Researcher: The target is an HTH arsR-type domain-containing protein from Bacilli, possibly just one domain of it, and the binder is an antibody Fv.

Target sequence: MKNEICEISCVHEDKVLLGKEKLQTEDISSLKSVFKILADENRLKIIYALSYEDELCVCDIAATIEATVATTSHHLLSLKKNGIVVSRKVGKLVYYSIKNDKFVQLLNSKLYLEDEVLV

Starting binder: VH: EVQLVQSGAEVKKPGESLKISCKGSGYSSNKYAIGWVRQMPGKGLEWMGMIYSKDSELYYSEKFKVQVTISADKSISTAYLQWSSLKASDTAMYYCARTEGGTGNAFFYWGQGTLVTVSS VL: DIVMTQTPLSLSVTPGQPASISCRSSQSLLFGDGENYLHWYLQKPGQSPQLLIYEGSDRASGVPDRFSGSGSGTDFTLKISRVEAEDVGVYYCMQSFESPYTFGQGTKVEIK

Modelled complex:
């Protein structure tokens, strides 16, 4: 009796090799890290608030996301350590901005995907 | 790469005016400040003040506030330090230095220095 | 003004041995954003200062990993795990917590 999950080899070596080459050109681990950092409601709120402005001071971010300055600063430090935001101190104020436009574009693409999935 | 190139050495007499420059290149952002740092012969570093590029806010050490004027011309990426009337005690090396975003206003980039000698 | 006090003011080190420089501020440099506004510079003989460590412990790009910074609040330390001949010069801490920014007196490091 030939029961076969699959009688034909399902491995097509040329397609597999091409796929492996394409995966080597993608930085999947870095992409995973970005999603892990963004898997926090306050950090998402911060990133969203910063996407509309050139920069915001810590106090304005805290007011926008309705959190304490201490909580907001904690998340901003985490985002800064992971290369997502940069800071600029002017007098007693610290301003934050998203590090580069390509990151903002990526976030906007992910937001579109969320809308389609949820609809 | 960010580079800061300062104007050349100056030999002056007391009472003369002077304006030295710090020309930057390789900038990718306007979210920085240019600071001026004095080093008297054989002495340590002294922060004189700084100017923020984006909003042109000025900060001075009180020691230097009435002694010098800090300014910038953004169109040519140049900061200036100027004296209206030099004194012999102004003899020193003067550095310009630039901050980098995300670094707590640390001075990441330094000019080569401008030696100012004031003598009769 | 925030007073920055470095110890020692002079240090003579055998090549390959560790060195440690202390910097104490007259008030906390830990700002409300959770960062320490304390930086370390090296001025090699005849050269402009160069940044080594910013915000207490972050190494500037191109700085060898034998340099490390630690501490928080009022007490900060710069360590060189193995001093090399190219490490000679004067080391300065600087605070950027509030205007006017202030430097420590400097620590001269020599090879003996």
């Amino acid at each position: 009796m030939k029961n076969e999950i699959c009688e034909i080899s399902c491995v097509h070596e040329d397609k597999v090799l091409l796929g492996k080459e394409k995966l080597q050109t993608e930085d999947i681990s870095s992409l995973k890290s970005v999603f892990k950092i963004l898997a926090d409601e306050n950090r998402l709120k911060i990133i969203y608030a910063l996407s509309y402005e050139d920069e915001l001071c810590v106090c304005d971010i805290a007011a926008t996301i309705e959190a304490t300055v201490a909580t907001t600063s904690h998340h901003l430090l985490s985002l800064k350590k992971n290369g997502i935001v940069v800071s600029r101190k002017v007098g007693k104020l610290v301003y934050y901005s998203i590090k580069n436009d390509k990151f903002v574009q990526l976030l906007n693409s992910k937001l579109y995907l969320e809308d389609e999935v949820l609809v | 790469e960010v580079q800061l190139v300062q104007s050349g050495a100056e030999v002056k007499k007391p009472g003369e005016s002077l304006k030295i420059s710090c020309k930057g290149s390789g900038y990718s952002s306007n979210k920085y400040a240019i600071g001026w740092v004095r080093q008297m012969p054989g002495k340590g570093l002294e922060w004189m003040g700084m100017i923020y590029s984006k909003d042109s806010e000025l900060y001075y050490s009180e020691k230097f506030k009435v002694q010098v004027t800090i300014s910038a011309d953004k169109s040519i990426s140049t900061a200036y330090l100027q004296w209206s009337s030099l004194k012999a005690s102004d003899t020193a090396m003067y550095y310009c230095a630039r901050t980098e975003g995300g670094t707590g206003n640390a001075f990441f980039y330094w000019g080569q220095g401008t030696l100012v000698t004031v003598s009769s | 003004d925030i007073v920055m006090t470095q110890t020692p003011l002079s240090l003579s080190v055998t090549p390959g041995q560790p060195a440690s420089i202390s910097c104490r501020s007259s008030q906390s440099l830990l700002f409300g954003d959770g960062e320490n506004y304390l930086h370390w510079y090296l001025q090699k003989p005849g050269q402009s200062p160069q940044l080594l460590i910013y915000e207490g412990s972050d190494r500037a790009s191109g700085v060898p990993d034998r340099f490390s910074g630690s501490g928080s609040g009022t007490d900060f330390t710069l360590k060189i795990s193995r001093v090399e001949a190219e490490d000679v010069g004067v080391y300065y801490c600087m605070q950027s917590f509030e205007s006017p920014y202030t430097f420590g007196q400097g620590t001269k490091v020599e090879i003996k």

Numbering is sequential along each chain and follows no antibody scheme. Where is the site?

Modeller: It centers on the target's strands and their connecting turn, from V85 to S97, along with nearby helical residues and a loop carrying D54 and E55. All the structures and outcomes here are computed, not measured.

Researcher: The first step is VL D33Y, swapping an acid in CDR-L1 for an aromatic ring. How does it compare with the start?

Modeller: It is a predicted loss. Neither version has a reliable placement on the target, so contacts cannot explain why. The start remains the incumbent, meaning the best design so far.

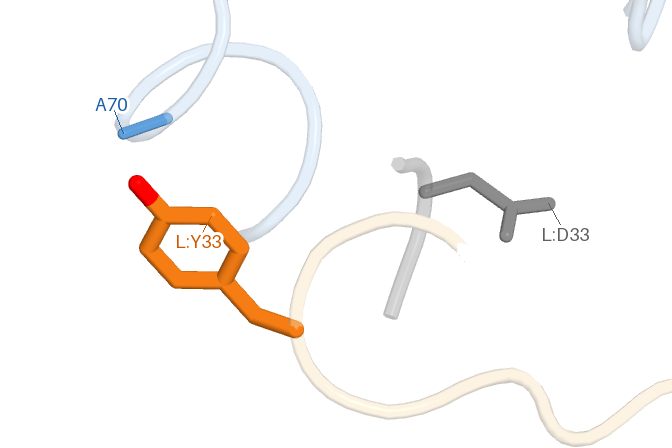
VL D33Y near target A70, with the old binder laid onto the new pose, the old side chain in gray, the new in orange and the target in blue. Dashes in these pictures mark polar contacts in a single prediction; some don't hold up in repeat predictions, and the text doesn't count them.

Researcher: What about VH K31R in CDR-H1?

Modeller: That mutation is computed to be unfavorable. Arginine keeps the positive charge but spreads it over a broader, flatter group. With the binding geometry uncertain for both, I cannot say whether that shape is responsible.

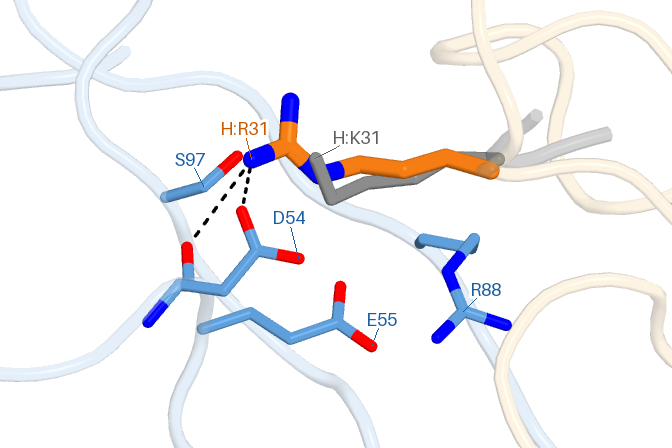
VH K31R with target D54, E55, R88 and S97.

Researcher: And VL E55M in CDR-L2?

Modeller: It is predicted to diminish binding. A negative charge gives way to a flexible, nonpolar side chain, but neither model is dependable enough to identify its partners. The glutamate stays.

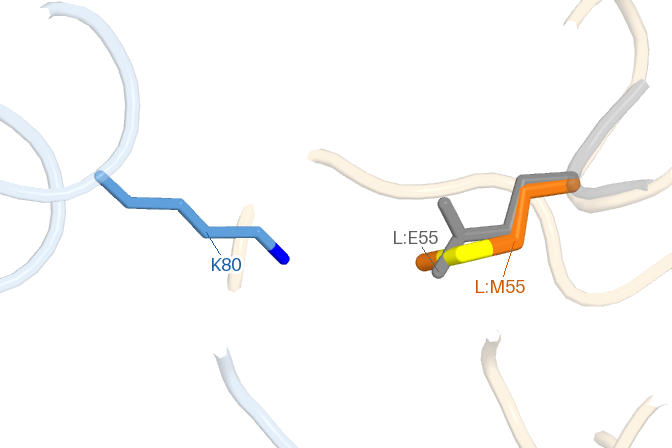
VL E55M beside target K80, with the old binder superimposed on the new pose.

Researcher: How does VL Y37Q fare in CDR-L1?

Modeller: It is inferior by the score. Glutamine can still form hydrogen bonds but lacks tyrosine's broad ring. The binder's position remains unsettled, so the cause is open.

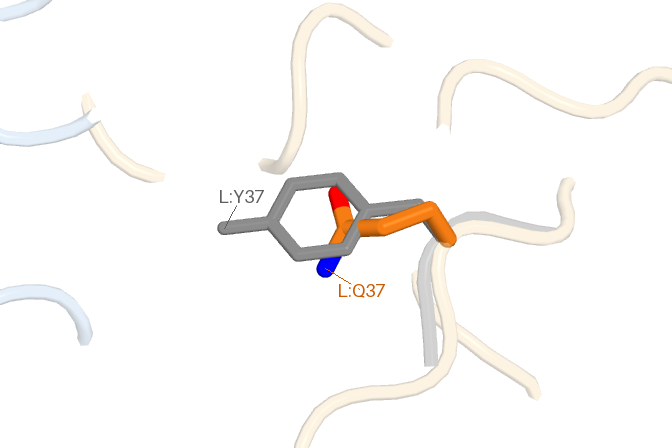
VL Y37Q, with the old binder laid onto the new pose and no target residue near enough to draw.

Researcher: Back in CDR-H1, what does VH K31H do?

Modeller: It is predicted to destabilize the complex. Histidine is shorter than lysine and mostly neutral. Since arginine also falls short, charge alone seems not to explain the preference for lysine, though there are no trustworthy contacts to check.

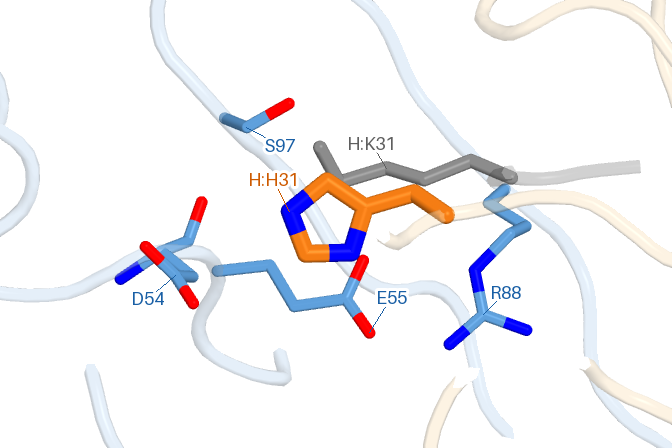
VH K31H with target D54, E55, R88 and S97.

Researcher: What comes of VL G34I in CDR-L1?

Modeller: A predicted loss, leaving the start as the incumbent. Isoleucine adds bulk and restricts backbone shapes that glycine allows, which might distort the loop. Neither version docks convincingly, so that is only a guess.

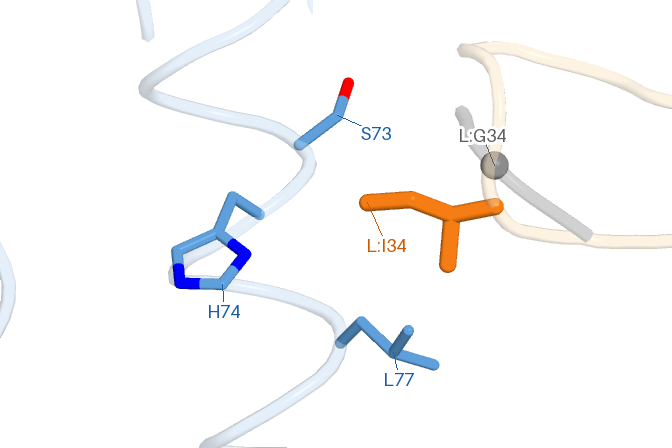
VL G34I with target S73, H74 and L77.

Researcher: What happens with VH G101I in CDR-H3?

Modeller: That is a large predicted gain, and it becomes the incumbent. Where the glycine version has no well-defined placement, the isoleucine rests against target V86 and R88. Its branched hydrocarbon plausibly suits the valine and the nonpolar stem of the arginine, and it may also stiffen the loop.

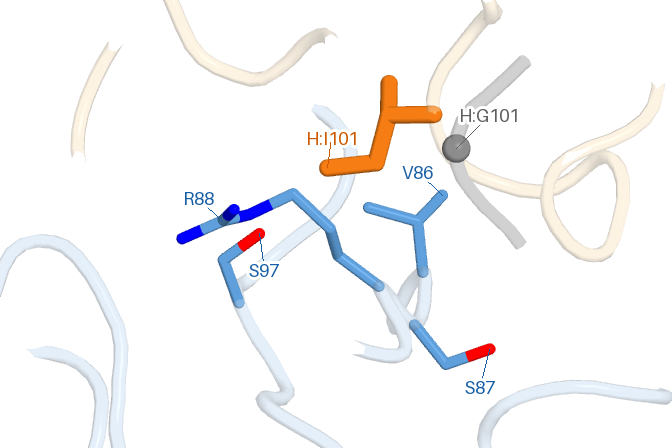
VH G101I with target V86, S87, R88 and S97.

Researcher: On that background, how does VL F31M do in CDR-L1?

Modeller: It is computed to be unfavorable, so phenylalanine stays. The ring lies against target K89, K92 and V94, whereas methionine keeps only K89. A broad, flat side chain seems better able to span this patch. Elsewhere, VH D55 loses its salt bridge to target R88 and its contact with V90, although it also escapes the like charge of target E55.

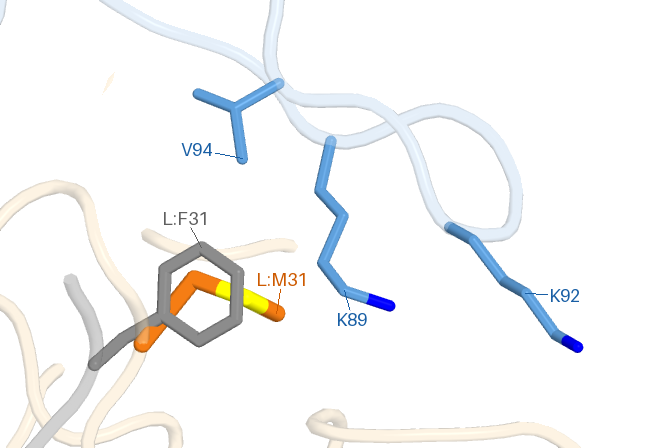
VL F31M with target K89, K92 and V94.

Researcher: The next step is VH G102N in CDR-H3. What is the result?

Modeller: It is predicted to boost binding and is carried forward. Glycine already makes a backbone-to-backbone hydrogen bond with target S87. Asparagine keeps it, adds a side-chain hydrogen bond to the same residue's backbone, and leans on target K80 and V86. A small amide probably fits because a strand edge offers unpaired backbone groups. VL D33 also comes into contact with target V94.

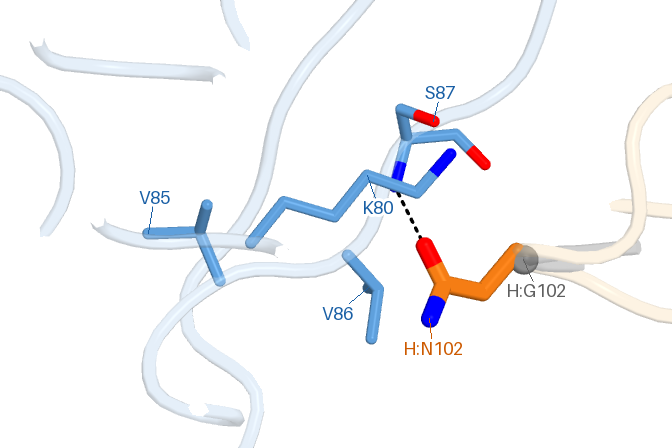
VH G102N with target K80, V85, V86 and S87.

Researcher: What about VH Y59W in CDR-H2?

Modeller: By the score it is inferior, and tyrosine is retained. Both rings sit against target G91 in the turn, so the larger one finds no new partner. VH D55 loses touch with target V90, but the contacts offer no clear explanation.

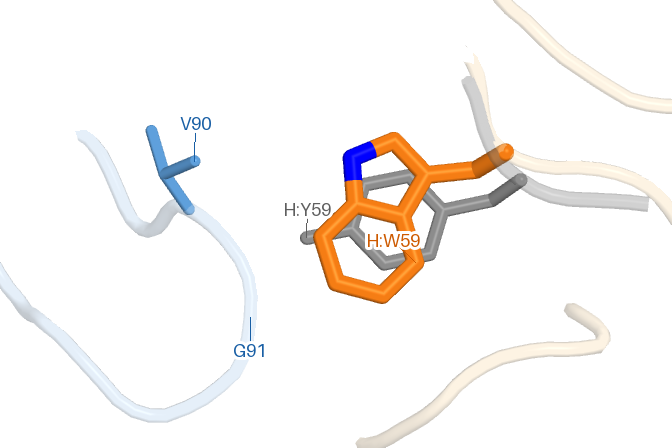
VH Y59W with target V90 and G91.

Researcher: With the asparagine now beside it, what does the reversal VH I101G do?

Modeller: It brings a large predicted loss. Isoleucine covers target V86, S87 and R88, while glycine only grazes the first two. VH K31 loses its hydrogen bond to the backbone of target D54, and VH D55 loses its salt bridge to target R88, along with its proximity to target E55. In return, VH N102 gains hydrogen bonds to target S87 and the V85 backbone, and VL D58 pairs with target K81. Those polar contacts apparently cannot replace the nonpolar anchor, so the incumbent keeps isoleucine.

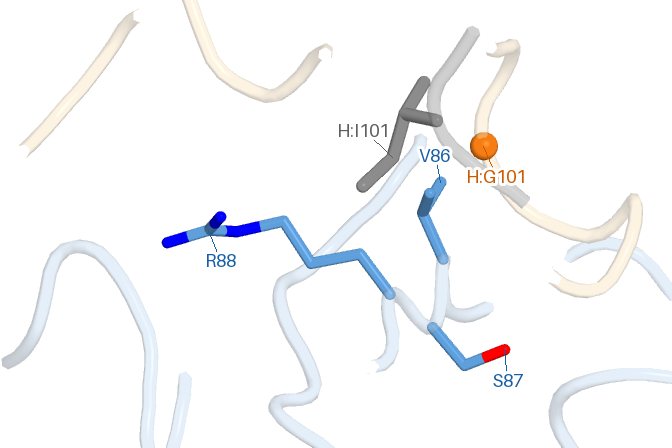
VH I101G with target V86, S87 and R88.

Researcher: How does VL E35M in CDR-L1 compare?

Modeller: Predicted binding is about unchanged, and the incumbent stands. Glutamate touches target L77 and forms a salt bridge with K80. Methionine simply lies against K80, and VH D55 loses its contact with target V90. Packing along the lysine may roughly offset the lost charge pair.

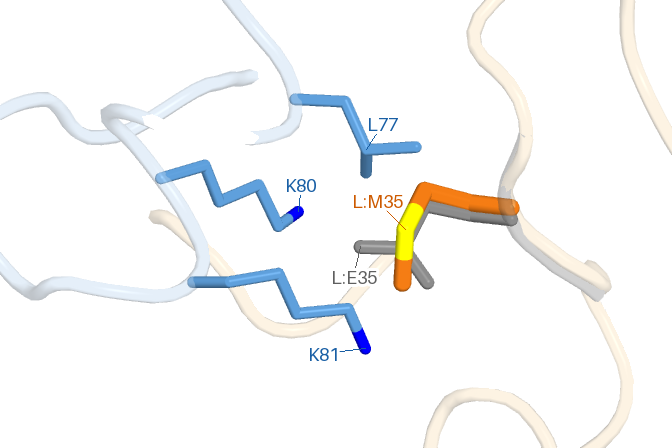
VL E35M with target L77, K80 and K81.

Researcher: And VH Y52D in CDR-H2?

Modeller: This mutation is predicted to destabilize the complex and is dropped. Tyrosine hydrogen-bonds to the backbone of target K89 and rests on V90. Aspartate trades both for a salt bridge with target R88, but VH D55 loses its own bridge to that arginine, suggesting that the acids compete. VH K31 also loses its bond to the target D54 backbone. VH N105 now touches target K89 and VH D55 is clear of target E55, evidently without making up the difference.

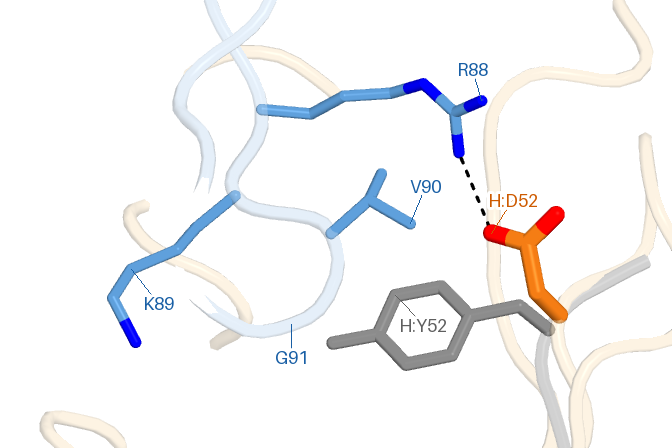
VH Y52D with target R88, K89, V90 and G91.

Researcher: What does VL G32Y do in CDR-L1?

Modeller: It is predicted to stabilize the complex and becomes the incumbent. Glycine has no consistent partner on the target. Tyrosine nestles against target V58 and V94 and hydrogen-bonds to the backbone at K92 and V94. Its ring likely suits the valines while its hydroxyl satisfies the main chain.

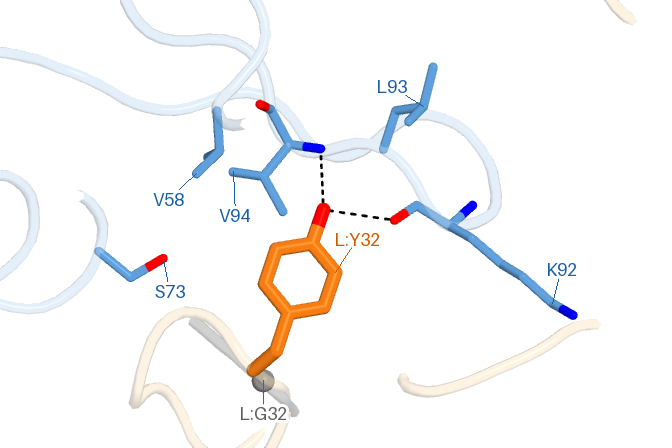
VL G32Y with target V58, S73, K92, L93 and V94.

Researcher: Which design is best overall?

Modeller: The one carrying VH G101I/G102N and VL G32Y. It is far superior to the start by the score, and its interface is predicted with confidence.

Final binder: VH: EVQLVQSGAEVKKPGESLKISCKGSGYSSNKYAIGWVRQMPGKGLEWMGMIYSKDSELYYSEKFKVQVTISADKSISTAYLQWSSLKASDTAMYYCARTEINTGNAFFYWGQGTLVTVSS VL: DIVMTQTPLSLSVTPGQPASISCRSSQSLLFYDGENYLHWYLQKPGQSPQLLIYEGSDRASGVPDRFSGSGSGTDFTLKISRVEAEDVGVYYCMQSFESPYTFGQGTKVEIK

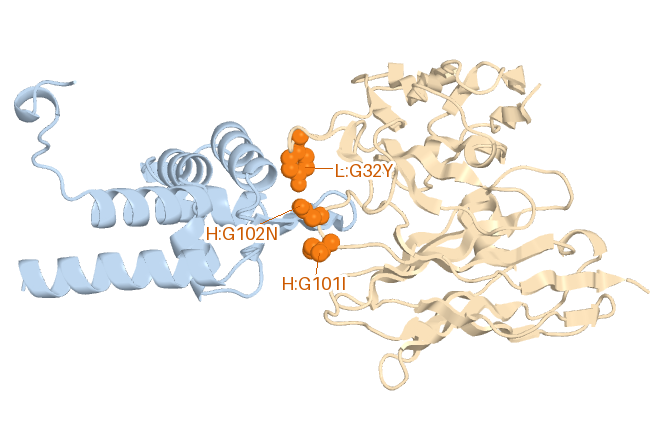
The whole final complex, with the target pale blue, the binder pale orange and the side chains that differ from the start as orange spheres.

Researcher: So what does this target want from a binder?

Modeller: The predictions favor nonpolar cover for its strands, combined with hydrogen bonds to their backbone. The strongest case is a branched hydrophobic residue at VH 101, over target V86 and R88, with a small amide at VH 102 to engage target S87. Aromatic rings are preferred at VL 31 and VL 32, around target V94, and tyrosines at VH 52 and VH 59, along target K89 to G91. In the final model, VL Y37 also rests on target K89, which hydrogen-bonds with VH N105 and the backbones of VL S96 and F97.

Complementary charges flank this core. VH K31 and K54 meet the target's acidic D54 and E55 loop, VH D55 pairs with target R88, and VL E35 and E55 pair with target K80, although VL 35 tolerates methionine.

The predictions argue against glycine at VH 101, giving up the ring at VL 31 or VH 52, and enlarging VH 59 to tryptophan. They also disfavor arginine or histidine at VH 31, and each of VL D33Y, G34I, Y37Q and E55M, though those comparisons lack a dependable structure.